# Antibody mutations against an ExbD/TolR family protein

Target, an ExbD/TolR family protein from Pseudomonadota: PPPSTNPPDKDPVVHTVVIDFDGTIYWDNDALPNQAAVDAKMVEIGALPVADQPEVHIKPNKLVDYGAVAAVMASAQRNSVKKMGMVGNEQYV

Starting antibody Fv, numbered sequentially along each chain: VH: EVQLQQSGAELVRPGASVKLSCTTSGFSITDFLMHWVKQRPEQGLEWIGRLVARAGITKYDPKFQGKATITVDTSSNTAYLHLSSLTSEDTAVYYCDGEILSNDPRYWGPGTSVTVSS VL: DIVMTQSPSSLTVTTGEKVTMTCKSSQSLYVSYDKKNYLTWYQQKPGQSPKLLIYWASTRHSGVPDRFTGSGSGTDFTLSISGVQAEDLAVYYCQNNYSLPETFGAGTKLELK

Predicted complex (target, then binder):
């Protein structure tokens, strides 16, 4: 499919979700205490129409258990977060 | 299977209020964005508003602010549409329209007919 | 608010004909991030609630016959019915699912000659 017919006319709102090697989740540099806190963030985003949703950038540590990554992604899907992407899926080591 | 059930027809007087219900079965209502849609006789469809049932968050078309209030009782899997200060312009069929979070197809209820008669 | 303009307002056809109707939105419904157009088509037969036909502009809902085809992108969308059947007589609506309010078009009524 073609690129967007309209480039963003202003900076998109981006939230960065770092998943550390031990499974700890950082939302915009703030450690979240548990999965319920992750789910709450996703609910707030999903409550917005796609036009108004921020981008959610998931940055998993190379060594993290992918169960932790899957849990974050499942929360986003379950809550209709439409603009989610993985970042840092680069070379291993 | 997902099914939406809506309350029965209402015949009401001008100035009164009415509360319409929409109950989900097969799924928890917390899995839905629940929309309400109005259709007057021989007219098209008007989006009223929606509820994010998991969070209790509502948004309305400005045309319906002050007229419509959407609420939810998650323990009974029921969303409500409250219509106030009824006039003949409120005579319509009101549909609930469920959008399952994570899965974009829509499921429509059978509609509730509201007749405002002087 | 996104204005949804459907044309024509009505069509009169014979069974077996190909039918095409359009829906234009006042702004783009395309989201580049997921590459989807947030536009839904519904069929409403007399006395019934609307039934989902097509979502994301071109994805047929389960159970919808192959003769129904949605196409288009951005602001210009088309619903086509190849080989119209008597059971297809209905009003067809498009709806914006891009932003709130999720506005509908005024509908295209399909009638039999």
């Amino acid at each position: 499919p073609p690129p967007s017919t309209n480039p963003p006319d202003k900076d998109p709102v981006v939230h960065t979700v770092v998943i550390d090697f031990d499974g700890t989740i950082y939302w915009d540099n703030d450690a979240l205490p548990n999965q319920a806190a992750v789910d709450a963030k996703m609910v707030e985003i999903g409550a917005l129409p796609v036009a108004d949703q921020p981008e959610v950038h998931i940055k998993p540590n190379k060594l993290v258990d992918y169960g932790a990554v899957a849990a974050v992604m499942a929360s986003a899907q379950r809550n209709s977060v439409k603009k989610m992407g993985m970042v840092g899926n680069e070379q291993y080591v | 299977e997902v099914q939406l059930q809506q309350s029965g027809a209402e015949l009401v007087r001008p100035g009164a209020s009415v509360k319409l219900s929409c109950t989900t079965s097969g799924f928890s209502i917390t899995d839905f964005l629940m929309h309400w849609v109005k259709q007057r006789p021989e007219q098209g469809l008007e989006w009223i508003g929606r509820l994010v049932a998991r969070a209790g968050i509502t948004k309305y078309d400005p045309k319906f602010q002050g007229k419509a209030t959407i609420t939810v009782d998650t323990s009974s899997n029921t969303a409500y549409l409250h219509l106030s200060s009824l006039t003949s312009e409120d005579t319509a069929v009101y549909y609930c329209d469920g959008e399952i979070l994570s899965n974009d197809p829509r499921y429509w209820g059978p509609g509730t007919s509201v007749t405002v008669s002087s | 608010d996104i204005v949804m303009t459907q044309s024509p307002s009505s069509l009169t056809v014979t069974t077996g004909e190909k039918v095409t109707m359009t829906c234009k939105s006042s702004q783009s419904l395309y989201v580049s991030y997921d590459k989807k157009n947030y536009l839904t088509w519904y069929q409403q037969k007399p006395g019934q609630s609307p039934k989902l036909l097509i979502y994301w502009a071109s994805t047929r809902h389960s159970g919808v016959p192959d003769r129904f085809t949605g196409s288009g992108s951005g602001t210009d969308f088309t619903l086509s019915i190849s080989g119209v059947q008597a059971e297809d007589l209905a009003v067809y609506y498009c709806q914006n699912n891009y932003s709130l309010p999720e506005t509908f078009g005024a509908g295209t009524k399909l009638e039999l000659k």

All structures and binding effects here are computed predictions, not measurements.

## 1. Heavy R54Y and light S99Y

Problem: Heavy R54 (CDR-H2) packs against target V43 and the like-charged R78, and hydrogen-bonds to N79. Light S99 (CDR-L3) grazes target P49 and A51. Are tyrosines at both positions an upgrade?

Solution: No, they are a large predicted downgrade, with no reliable pose. Either ring may crowd the interface. The starting design remains the incumbent.

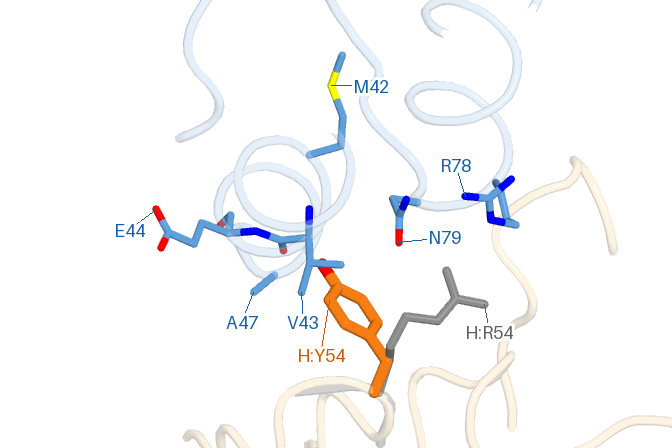
Heavy R54Y overlaid on the starting pose near target V43, R78 and N79, with the old side chain gray, the new orange and the target blue. Only one of the repeated predictions is pictured each time, with dashes for its possible hydrogen bonds; the text counts only contacts that most of the models share.

## 2. Heavy F32Y and heavy P105I

Problem: Neither heavy F32 (CDR-H1) nor P105 (CDR-H3) steadily touches the target. Does this pair damage the interface?

Solution: No, predicted binding benefits, and this design becomes the incumbent. Neither new residue makes steady contact, but heavy R54 and S102 gain backbone hydrogen bonds with target R78 and Q77, respectively, while light Y98 leaves target V50. Either mutation may reshape the loops.

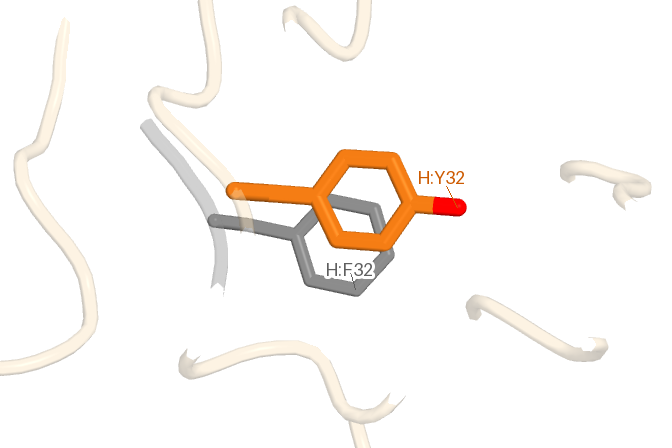
Heavy F32Y, with no target residue close enough to draw.

## 3. Heavy R54D and heavy L101T

Problem: Heavy R54 now also bonds to target R78's backbone. Heavy L101 (CDR-H3) packs against target S80 and hydrogen-bonds to it through its own backbone. Should I prioritize this pair?

Solution: No, predicted binding falls. Heavy T101 keeps the S80 bond and adds one to R78's backbone, but heavy D54 only brushes V43 and N79. Arginine's reach may matter more than relieving charge repulsion, though the mutations are not separated.

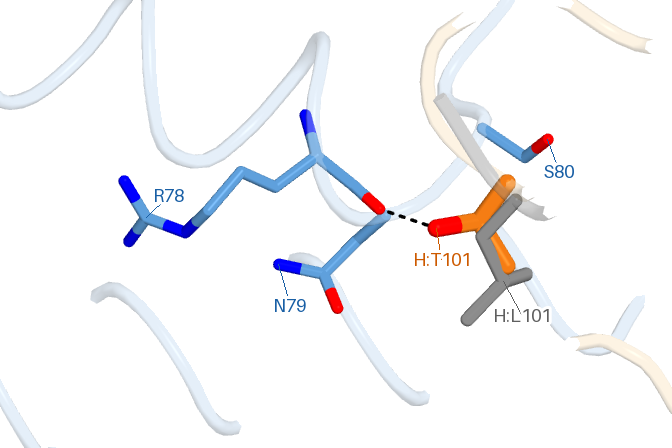
Heavy L101T beside target R78, N79 and S80.

## 4. Light K35G

Problem: Light K35 (CDR-L1) has no steady target contact in the incumbent. What is glycine's expected effect?

Solution: Essentially none. Glycine makes no steady contact either, suggesting this side chain is dispensable. The incumbent stays.

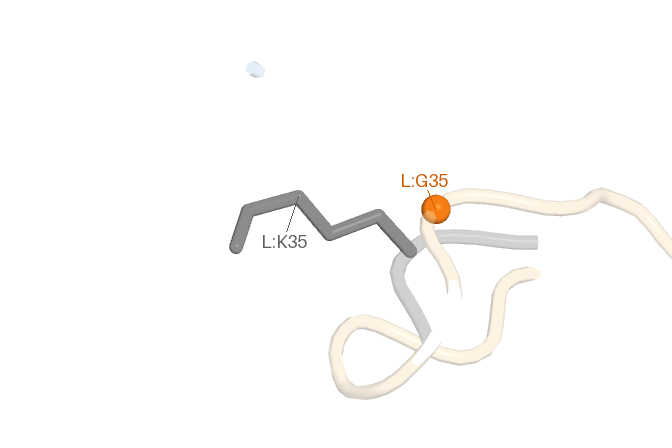
Light K35G, with no target residue within drawing range.

## 5. Heavy R50V and light V31W

Problem: Heavy R50 (CDR-H2) hydrogen-bonds to target A47's backbone, and light V31 (CDR-L1) rests on target V50. Is this pair an upgrade?

Solution: No, it is a steep predicted downgrade, without a trustworthy pose. Valine's side chain cannot hydrogen-bond and tryptophan may be too bulky; either could be responsible.

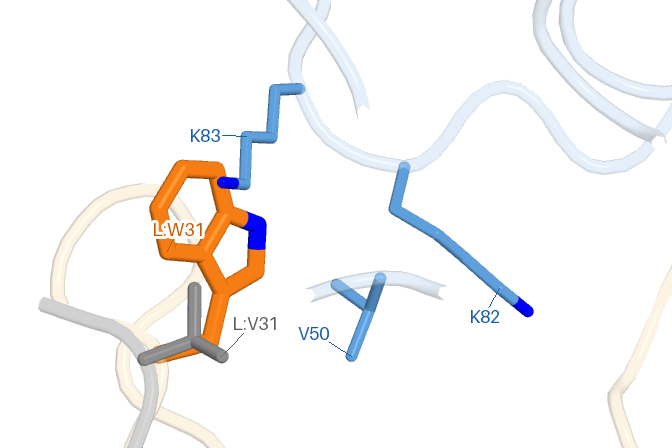
Light V31W overlaid on the incumbent's pose near target V50, K82 and K83.

## 6. Light Y98M and light L100S

Problem: In CDR-L3, light Y98 packs against target A51 and shares a backbone hydrogen bond with it, while light L100 covers target P49. Do these mutations damage the interface?

Solution: Yes, predicted binding suffers badly. Light M98 keeps the A51 contacts, but light S100 scarcely reaches P49. Losing nonpolar cover there, the aromatic ring, or both may explain it.

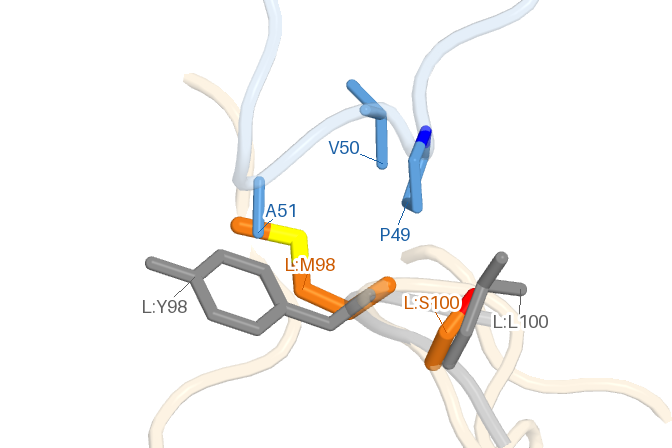
Light Y98M and L100S beside target P49, V50 and A51.

## 7. Heavy R54N and heavy D104E

Problem: Heavy R54 engages target V43, R78 and N79, and heavy D104 (CDR-H3) forms a salt bridge with target K82. Should I prioritize this pair?

Solution: No, predicted binding drops. Heavy E104 preserves the bridge, whereas heavy N54 retains only the N79 bond. Shortening arginine is the likelier cause, though it is not isolated.

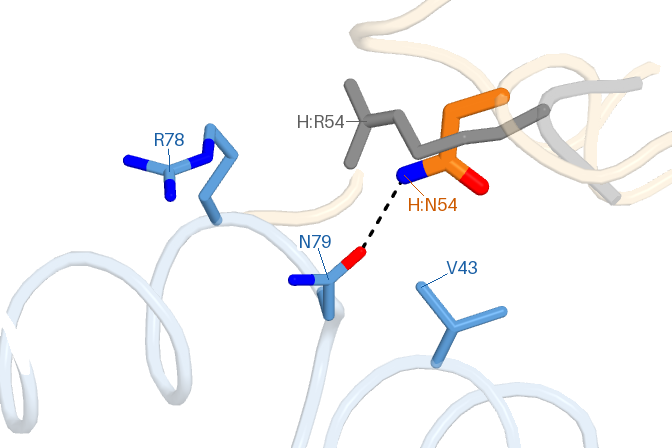
Heavy R54N beside target V43, R78 and N79.

## 8. Heavy D104P

Problem: Heavy D104 pairs with K82 in a target loop. What is proline's expected effect?

Solution: It is expected to diminish binding greatly. The salt bridge disappears, as do the bonds from heavy R54 to target R78 and heavy S102 to target Q77. Besides removing the charge, proline may distort CDR-H3.

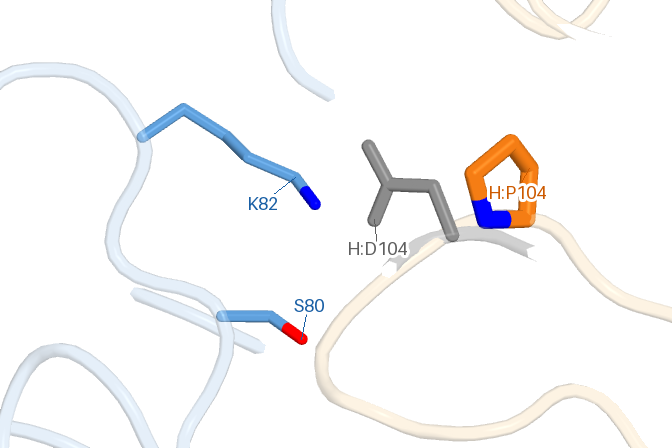
Heavy D104P near target S80 and K82.

## 9. Light Y38D

Problem: Light Y38 (CDR-L1) packs against target V50. Is aspartate an upgrade?

Solution: No, it is a major predicted downgrade, and no dependable pose emerges. A short, charged side chain probably suits this nonpolar contact poorly.

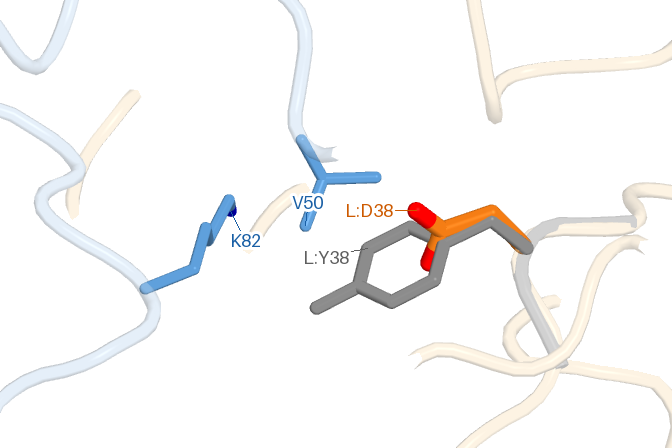
Light Y38D overlaid on the incumbent's pose near target V50 and K82.

## 10. Light S32N and light Y33L

Problem: In CDR-L1, light S32 lacks steady contact, while light Y33 lies against target E55, K83 and M84 and hydrogen-bonds to G85's backbone. Does this pair damage the interface?

Solution: No, predicted binding holds, and the incumbent stays. Light N32 makes no steady contact, and light L33 keeps the packing without the bond, which therefore seems optional.

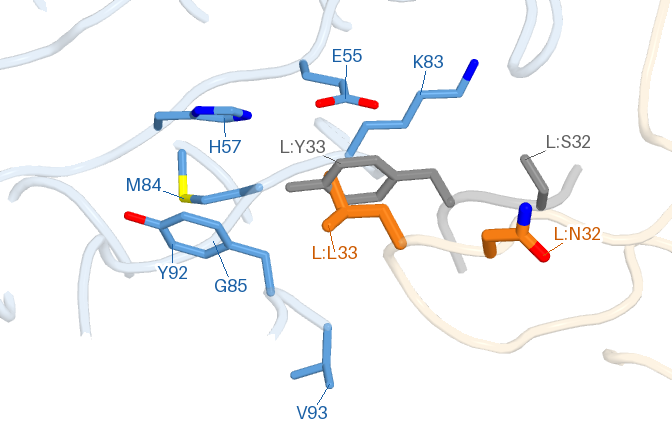
Light S32N and Y33L near target E55, K83, M84 and G85.

## 11. Heavy L33A

Problem: Heavy L33 (CDR-H1) makes no steady target contact. Should I prioritize alanine here?

Solution: Yes, predicted binding rises, making this the incumbent. Alanine has no steady contact either, but light Y38 gains packing against target K82 and light Y98 against target V50. Removing bulk may let the neighbouring loops settle closer.

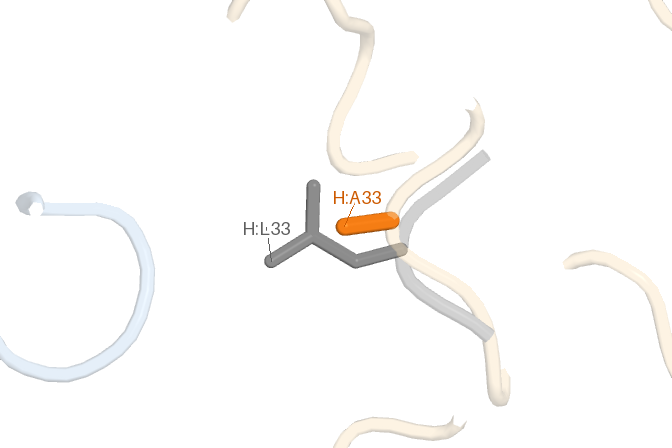
Heavy L33A, with no target residue near enough to show.

## 12. Light Y98R

Problem: Light Y98 packs against target V50 and A51, with a backbone bond to A51. What is arginine's expected effect?

Solution: It is expected to weaken binding sharply. Those contacts persist, so they do not explain the loss, although light Y38 leaves target K82 and heavy R54 loses its bond to target R78. The ring, also absent in design 6, may support the interface's shape.

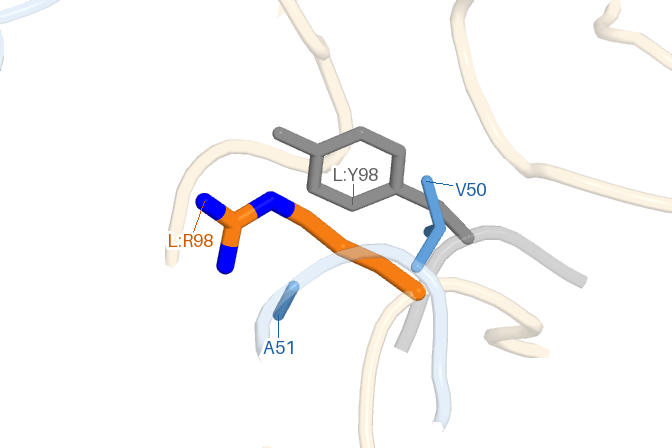
Light Y98R beside target V50 and A51.

## 13. Light Y33H

Problem: Light Y33 now packs against target E55, K83, M84 and G85 and hydrogen-bonds to H57. Is histidine an upgrade?

Solution: No, it is a predicted sideways move, so the incumbent stays. Histidine touches only E55 and K83, but its new hydrogen bond to E55 may compensate.

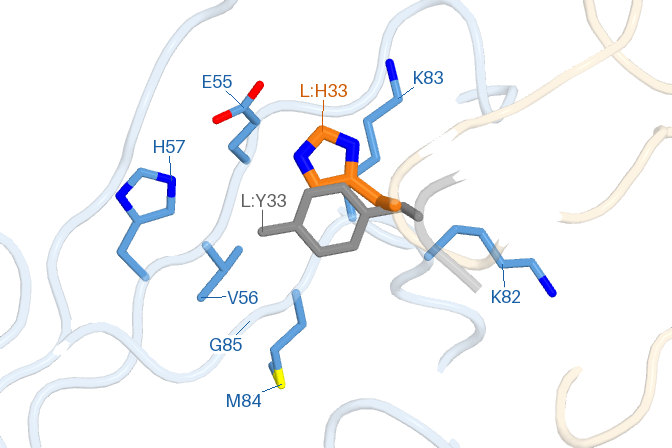
Light Y33H near target E55, H57 and K83.

## 14. Light Y38L

Problem: Light Y38 now contacts target V50 and K82. Does leucine damage the interface?

Solution: No, binding likely holds, and the incumbent stays. Leucine loses K82 but still covers V50. Given aspartate's result, nonpolar character seems to be what counts.

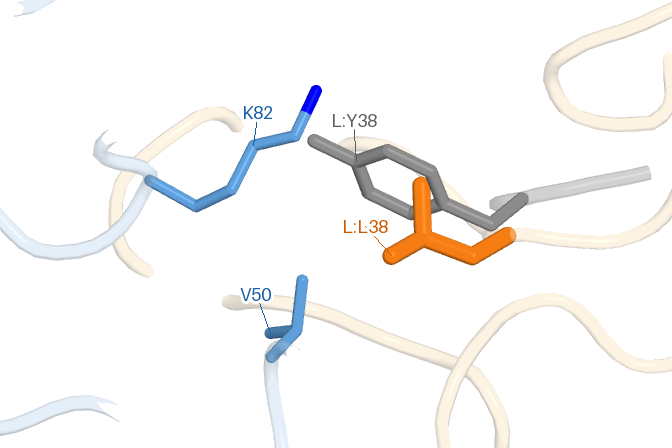
Light Y38L near target V50 and K82.

## 15. Light Y38F

Problem: Light Y38 presents a hydroxyl-bearing ring to target V50 and K82. Should I prioritize phenylalanine?

Solution: There is no particular reason to, as predicted binding is about the same. Both contacts survive, suggesting the hydroxyl adds little. The incumbent stays.

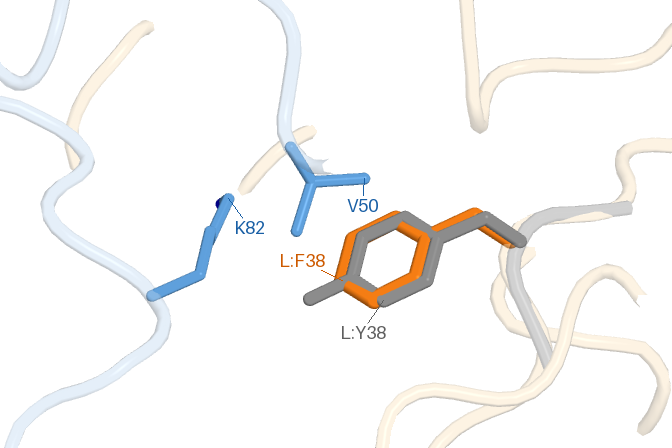
Light Y38F beside target V50 and K82.

## 16. Light Y33W

Problem: Light Y33 lies against the target's strands and bonds to H57. What is tryptophan's expected effect?

Solution: No real change is expected, so the incumbent stays. Tryptophan keeps the packing, extends it to H57 and hydrogen-bonds to E55 instead. This site apparently accommodates bulk without rewarding it.

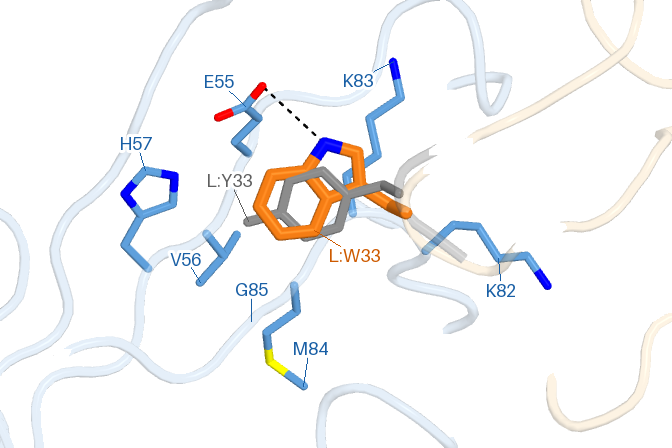
Light Y33W near target E55, H57, K83, M84 and G85.

## 17. Heavy R50Y and light D34E

Problem: Heavy R50 bonds to target A47's backbone, and light D34 (CDR-L1) grazes target K82. Is this pair an upgrade?

Solution: No, it is a predicted downgrade. Heavy Y50 keeps the bond and light E34 packs against K82, so the contacts neither explain the decline nor single out a mutation.

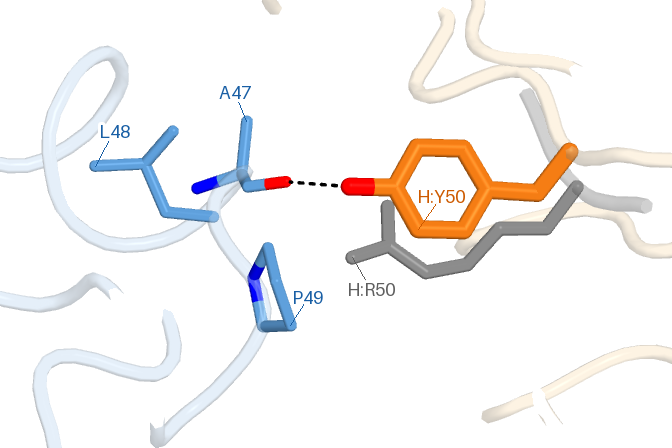
Heavy R50Y near target A47, L48 and P49.

## 18. Light Y33L and light S99G

Problem: Light Y33 packs against the target's strands and bonds to H57, while light S99 skims target P49 and A51. Does this pair damage the interface?

Solution: No, predicted binding is maintained, and the incumbent stays. Leucine gives up H57 and G85 but keeps E55, K83 and M84, which seems sufficient. Glycine only brushes A51.

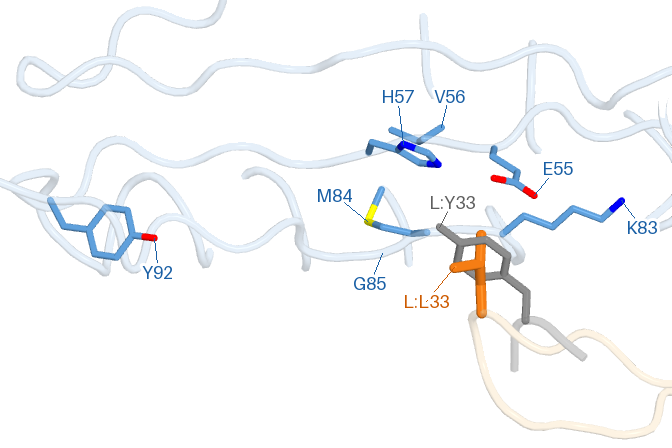
Light Y33L near target E55, H57, K83 and M84.

## What this target wants

Design 11 is the best, with far better predicted binding than the start. It carries heavy F32Y, L33A and P105I, none of which steadily touches the target.

Final sequence: VH: EVQLQQSGAELVRPGASVKLSCTTSGFSITDYAMHWVKQRPEQGLEWIGRLVARAGITKYDPKFQGKATITVDTSSNTAYLHLSSLTSEDTAVYYCDGEILSNDIRYWGPGTSVTVSS VL: DIVMTQSPSSLTVTTGEKVTMTCKSSQSLYVSYDKKNYLTWYQQKPGQSPKLLIYWASTRHSGVPDRFTGSGSGTDFTLSISGVQAEDLAVYYCQNNYSLPETFGAGTKLELK

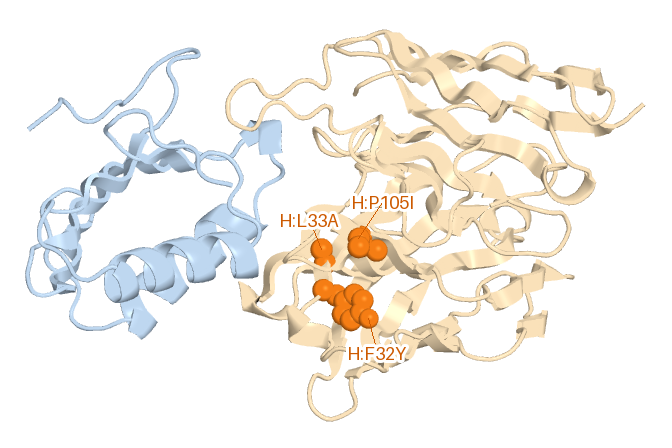
The final complex, with the target pale blue, the binder pale orange and the mutated side chains as orange spheres.

The predictions favor nonpolar cover over target P49, V50 and A51: tyrosine at light 98, a hydrophobic residue at light 38 and probably leucine at light 100. They favor an acid at heavy 104 facing target K82. Arginine seems preferred at heavy 54, reaching target R78 and N79, and at heavy 50, beside target A47, though both are changed only alongside other mutations.

Light 33 tolerates leucine, histidine or tryptophan. Behind the contacts, the predictions favor a small residue at heavy 33, and heavy Y32 with I105 as a pair. They argue against aspartate at light 38, arginine at light 98 and proline at heavy 104.